Designing a minibinder against an Ea22-like protein

An arginine on a beta strand marked this site on an ead/Ea22-like family protein from Enterobacteriaceae. A 68-residue minibinder paired its own strand with the backbone there, while its two helices lay against the target's helices.

Target sequence: MTALNKQALRDNANSIIGILENIAGYEPSDIDGDNVELRFEDECGVDTGCDVSIVDQCHKAADVMRSLLDELEAAEKRIAELESAPNGIMQLSNELAEMKRKCVELESQPLCVKSNDAMREVAPLCVKLPDGSKPSVIRGGQQSTSYRAIMSGYGDWLHKDMVIEAIRAAGIGVKGE

Starting binder: SLTIEQKEELLELAVKLIQEALEIAENSGDLDDETKKEIIKLIIMGIQIILFIKDGDDYIPKKVVIDS

Predicted complex (target, then binder):
Amino acid sequence: MTALNKQALRDNANSIIGILENIAGYEPSDIDGDNVELRFEDECGVDTGCDVSIVDQCHKAADVMRSLLDELEAAEKRIAELESAPNGIMQLSNELAEMKRKCVELESQPLCVKSNDAMREVAPLCVKLPDGSKPSVIRGGQQSTSYRAIMSGYGDWLHKDMVIEAIRAAGIGVKGE
Amino acid sequence: SLTIEQKEELLELAVKLIQEALEIAENSGDLDDETKKEIIKLIIMGIQIILFIKDGDDYIPKKVVIDS
Repeated sequence: MTALNKQALRDNANSIIGILENIAGYEPSDIDGDNVELRFEDECGVDTGCDVSIVDQCHKAADVMRSLLDELEAAEKRIAELESAPNGIMQLSNELAEMKRKCVELESQPLCVKSNDAMREVAPLCVKLPDGSKPSVIRGGQQSTSYRAIMSGYGDWLHKDMVIEAIRAAGIGVKGE
Repeated sequence: SLTIEQKEELLELAVKLIQEALEIAENSGDLDDETKKEIIKLIIMGIQIILFIKDGDDYIPKKVVIDS
């Protein structure tokens, strides 16, 4: 994603945050249709559900978006600081040389005990992807058409696999057709 | 857990869904009940994606139901 595309995303997300916060400022009783039913589908296709308040959902979503934008901005600032810091690699190299010099001084004194302690590494946990049903294939010529097909009267299930496919479509763009 | 790149892609999708809902609202003169339901569904789908960014490992498929 280019710098201009990232700035456009932040600008659009900030505009949406403002809208969500405006909605969250209403009392739920003041919103016609504030109660929305979410149905959950388990692996057997049995759905369960709960009711949510649009006002409450907008509040939660705005908080999460704001936290996410802060995280993304902090990451970008950290990268820019590292890329623009003069002698950053040289500073780390100097610190290593200083530590090596101190180690040589210590070794030239009394007789050394066994030199190596095993470095303990933390092995990464194996992440198991859930074995799931095959993704629903929603294929259209344009992304907006795909969103409308999802919304077109089936209750608009947001399956984990559909969310993953939407990430792929948005992150990779339109396939070269 | 999601990578930073995946979080950005999900955020972009959620923003697009909510922007589409606003576009429908702006381009419709009088909003009939079916158009209002479509707008609400798009907004709630976008919101659910945003909340998924926070809790992706526990994501449960969701269906948004709006009674008339």

All structures and binding outcomes here were predictions, with no experiment behind them. Each candidate was compared with the parent sequence, meaning the best design up to that point. Substitutions always refer to the binder.

Candidate 1. With L13->V and K16->A, both in the first helix, predicted binding was far weaker. L13 had rested against target A166, while K16 had no consistent partner. Valine is shorter than leucine and less suited to a helix, but the model could not place this binder reliably, and neither substitution was tested alone.

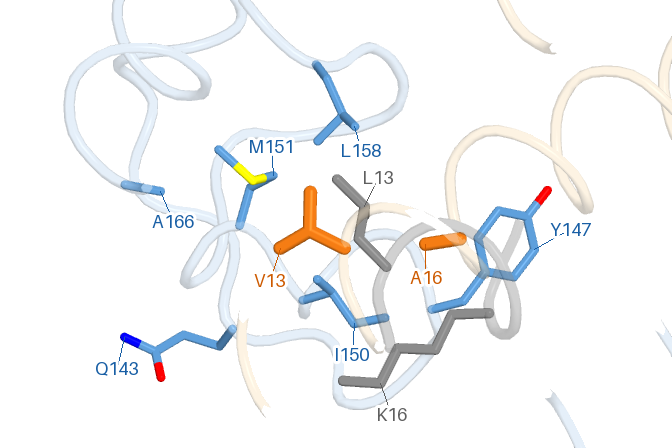
L13->V and K16->A near target Y147, I150, M151 and A166, with old side chains gray, new ones orange and target residues blue. Here and below, any dashes link polar atoms that lie close in one sampled model; the text goes by what most predictions agree on, which may be fewer bonds.

Candidate 2. E20->K and E26->N, also in the first helix, were expected to help, and this became the parent sequence. Neither position held a lasting contact before or after. The binder shifted, K62 gaining a backbone hydrogen bond to target R39 and K41 losing its salt bridge to target D156. Removing negative charge may have mattered, but the contacts gave no clear explanation.

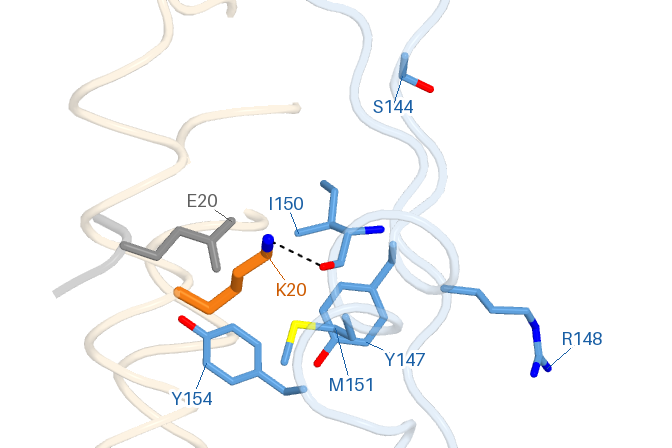
E20->K near target Y147, R148, M151 and Y154.

Candidate 3. K20->P and V65->T made predicted binding much weaker, leaving no dependable pose. K20 had lacked a regular partner, whereas V65, in the strand, had hydrogen-bonded to the backbone of target E37 and leaned on target R39. Proline cannot donate a helical hydrogen bond, making it the likelier, though unproven, cause.

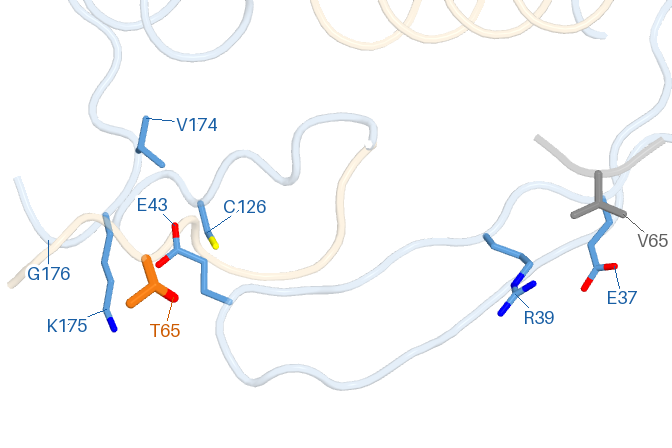
V65->T laid onto the parent's pose, near target E37, R39 and E43.

Candidate 4. I18->M left predicted binding about the same. Isoleucine in the first helix had touched target I16, and the longer methionine reached target L20 as well, while binder K62 slipped off target E41. Either hydrophobic side chain apparently suited this patch, and the parent sequence was kept.

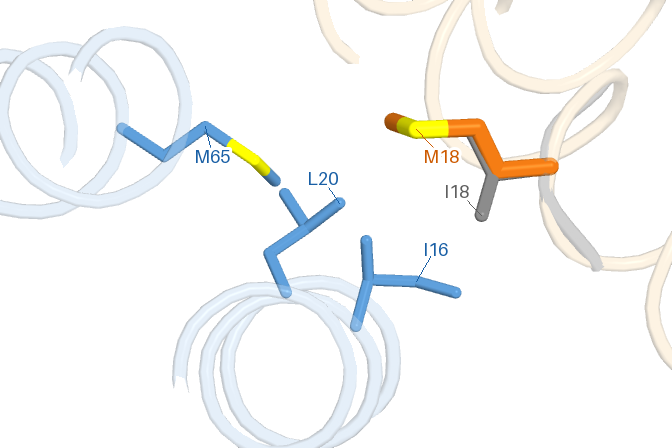
I18->M near target I16, L20 and M65, with the old binder laid onto the new pose.

Candidate 5. L42->I, in the second helix, was expected to hurt badly. L42 had made no sustained target contact, yet the candidate could not be positioned with confidence. Contacts did not account for this. Isoleucine branches close to the backbone and perhaps disturbed the binder's own packing.

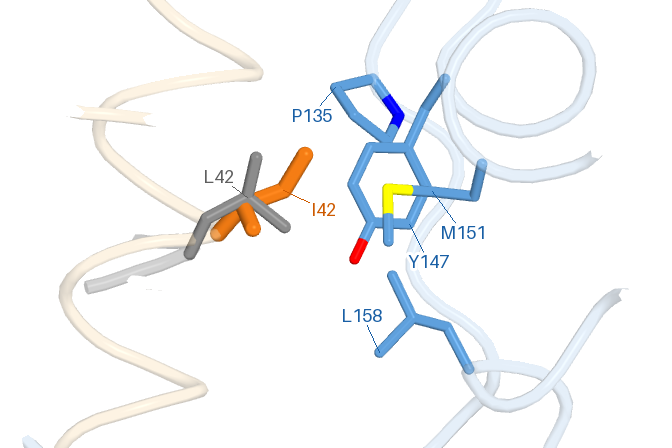
L42->I laid onto the parent's pose, near target Y147, M151 and L158.

Candidate 6. Predicted binding was stronger with K63->E, which was carried forward. Both residues made the strand's backbone hydrogen bond to target R39, and neighboring K62 now formed a salt bridge with target D47. In the starting design, K63 had put a positive charge close to R39, so glutamate probably suited the local electrostatics better, although it formed no salt bridge itself.

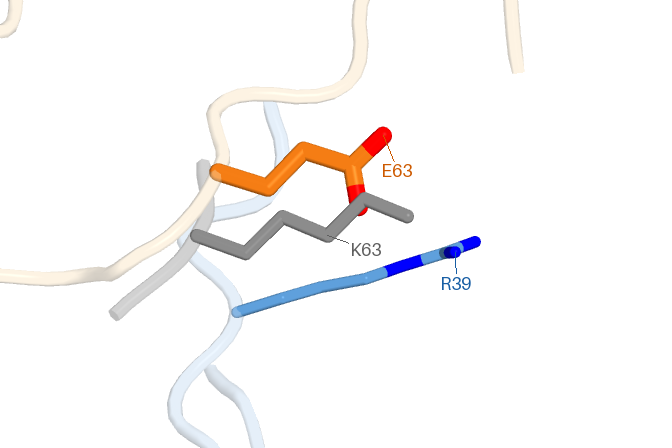
K63->E beside target R39.

Candidate 7. L10->V with Q48->G gave far weaker predicted binding and no trustworthy pose. L10, in the first helix, had touched target L158. Q48, in the second, had lain against target L38 and hydrogen-bonded to target Q57. Valine shortens a hydrophobic contact, while glycine removes the side chain and loosens a helix, so either could have been responsible.

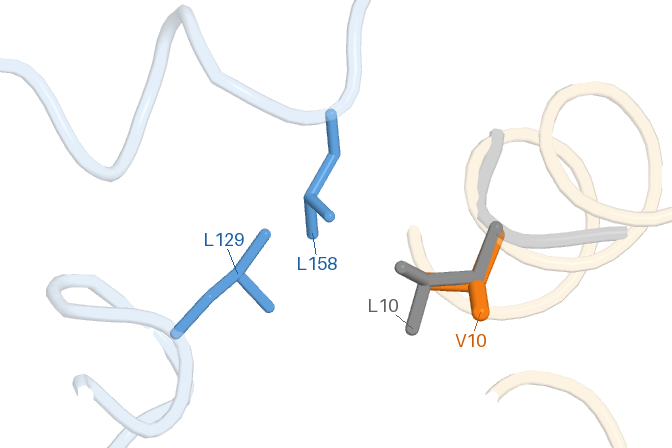
L10->V laid onto the parent's pose, near target L129 and L158.

Candidate 8. Y59->M and V65->Q made little difference to predicted binding and were dropped. In the loop, methionine kept tyrosine's contact with target F40 but not with target V137. Q65 preserved both the backbone bond to target E37 and the packing against target R39. Strand pairing uses main-chain atoms, which may explain why a polar side chain was tolerated.

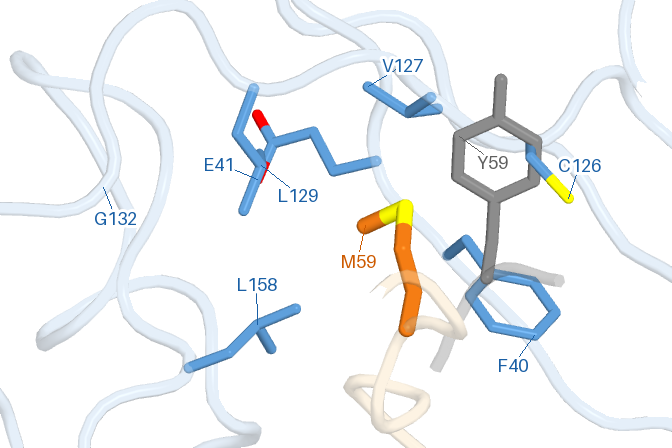
Y59->M near target F40, E41 and L129.

Candidate 9. I50->N and L51->F were expected to hurt severely, and no reliable complex emerged. From the second helix, I50 had nestled against target A61, V64 and M65, and L51 against target K60 and A61. A polar amide is a poor match for that greasy surface, and phenylalanine may have been too bulky, but their effects could not be separated.

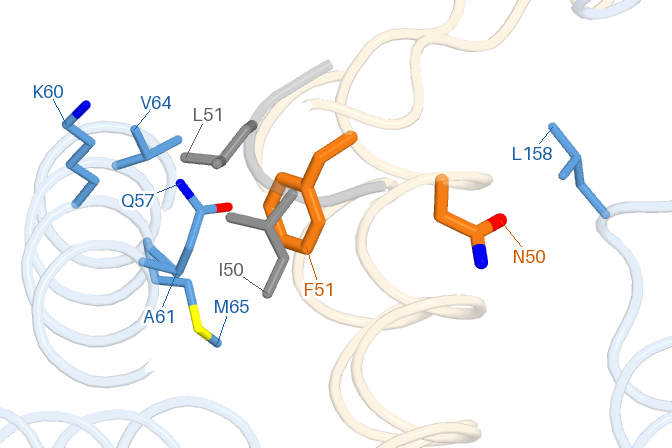
I50->N and L51->F laid onto the parent's pose, near target K60, A61, V64 and M65.

Candidate 10. Predicted binding held steady with E38->R and F52->Y, both in the second helix. Neither original residue had a persistent partner. The arginine only grazed target I172 and the tyrosine target Y147, presumably too lightly to matter. The parent sequence stayed.

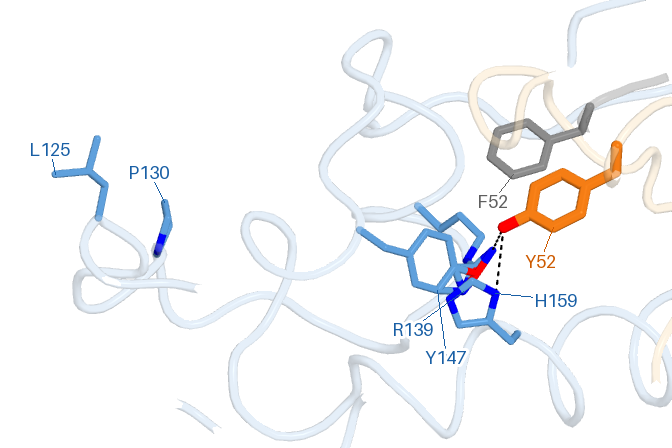
F52->Y near target P130, R139 and Y147.

Candidate 11. I40->L was expected neither to help nor to hurt, and was not kept. Isoleucine in the second helix had just brushed target I54. Leucine settled against it, but binder I47 lost touch with target C58, so gain and loss may have cancelled.

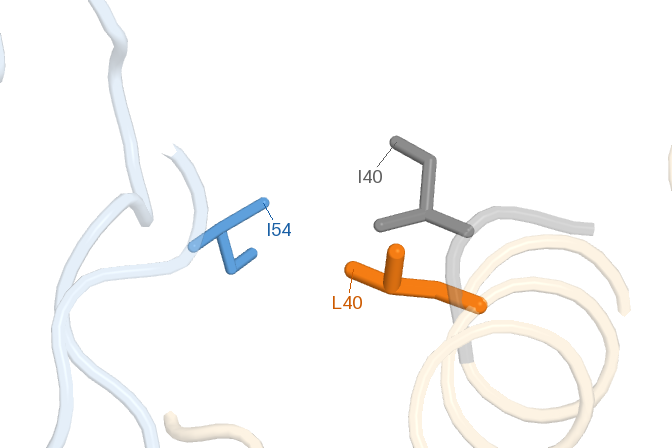
I40->L beside target I54.

Candidate 12. After E8->I and V64->Y, predicted binding was much weaker, and the binder took a different pose. E8, in the first helix, had formed a salt bridge with target K6 and touched target L72, whereas isoleucine met only target M1. In the strand, V64 had contacted target V36 and L38, and tyrosine retained only L38. Lost charge pairing and an oversized ring were both plausible causes.

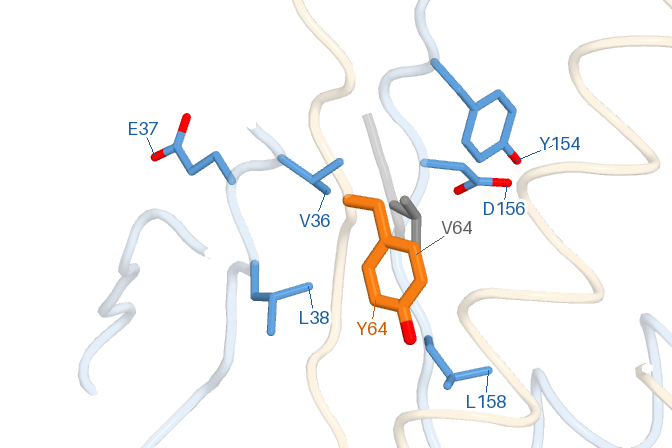
V64->Y near target V36, E37 and L38, with the old binder laid onto the new pose.

Candidate 13. F52->Y on its own left predicted binding essentially unchanged and was set aside. Neither ring held a stable target contact, so the added hydroxyl apparently had nothing to offer. Together with candidate 10, this suggested that E38->R had also done little.

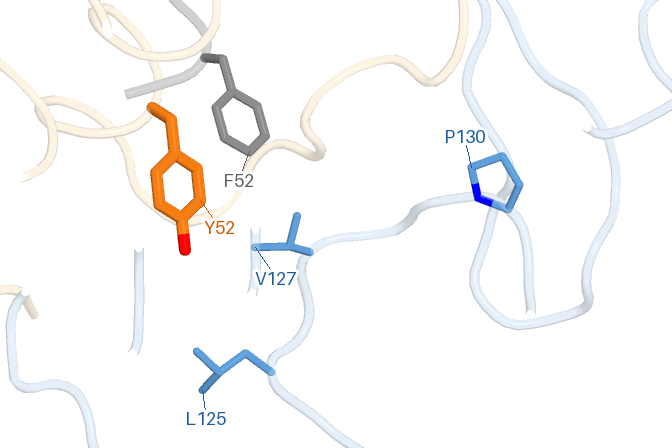
F52->Y near target L125, V127 and P130.

Candidate 14. V15->I and I66->V produced stronger predicted binding and a new parent sequence. In the first helix, V15 had touched target L9, N12 and A13. Isoleucine gave up L9, kept the others and reached target I16 and M65. Position 66, in the terminal loop, only skimmed target V36 either way. Better hydrophobic filling at 15 was the likelier explanation, though that substitution was not isolated.

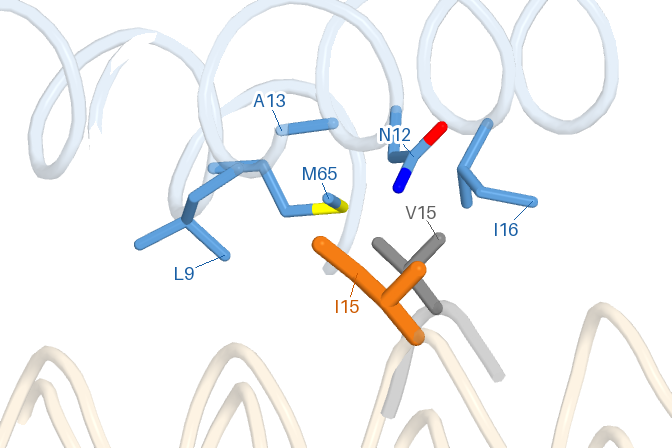
V15->I among target L9, N12, A13, I16 and M65.

Candidate 15. E8->P and K20->M were expected to hurt, and the parent sequence stood. Proline kept the contact with target L72 but lost those with target M1 and L9, along with the salt bridge to target K6. K20, which by now lay against target V163, gave way to a methionine that scarcely reached target I150 and M151. Binder K7 also lost packing against target L68 and E71, perhaps because proline distorted the helix.

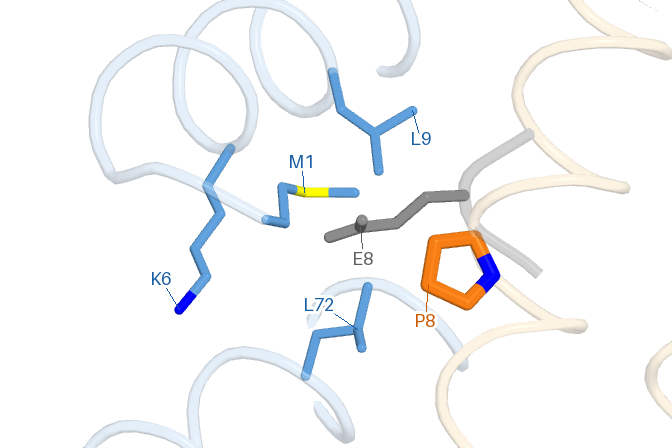
E8->P near target M1, K6, L9 and L72.

The best design was candidate 14, which carried V15->I, E20->K, E26->N, K63->E and I66->V. Its predicted binding was far stronger than the starting binder's, and its interface was modelled with confidence.

Final binder: SLTIEQKEELLELAIKLIQKALEIANNSGDLDDETKKEIIKLIIMGIQIILFIKDGDDYIPKEVVVDS

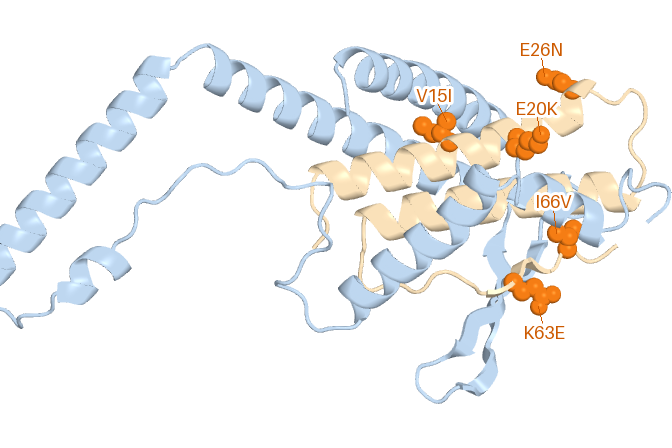
The final complex, with the target pale blue, the binder pale orange and side chains that differ from the start as orange spheres.

Overall, the predictions favored aliphatic side chains against the target's helices: binder L11, I15 and I18 across target L9, I16 and M65, and binder I47, I50 and L51 across target A61, V64 and their neighbors. On another face, binder L10 and L13 met target Y147, I150 and Y154. Polar partners completed this surface, with binder K7 at target E71, E8 at target K6 and Q48 at target Q57.

Along target E37 to R39, the predictions favored a paired strand, with glutamate rather than lysine at binder position 63, lysine at 62 facing target D47, and a compact valine at 64. Positions 18, 40, 52, 59 and 65 tolerated the alternatives tried. The models argued against isoleucine at 42 and, less certainly because these came in pairs, against proline or glycine in the helices, shortening L10 or L13, a polar residue at 50, aromatic rings at 51 or 64, and losing the acidic side chain at 8.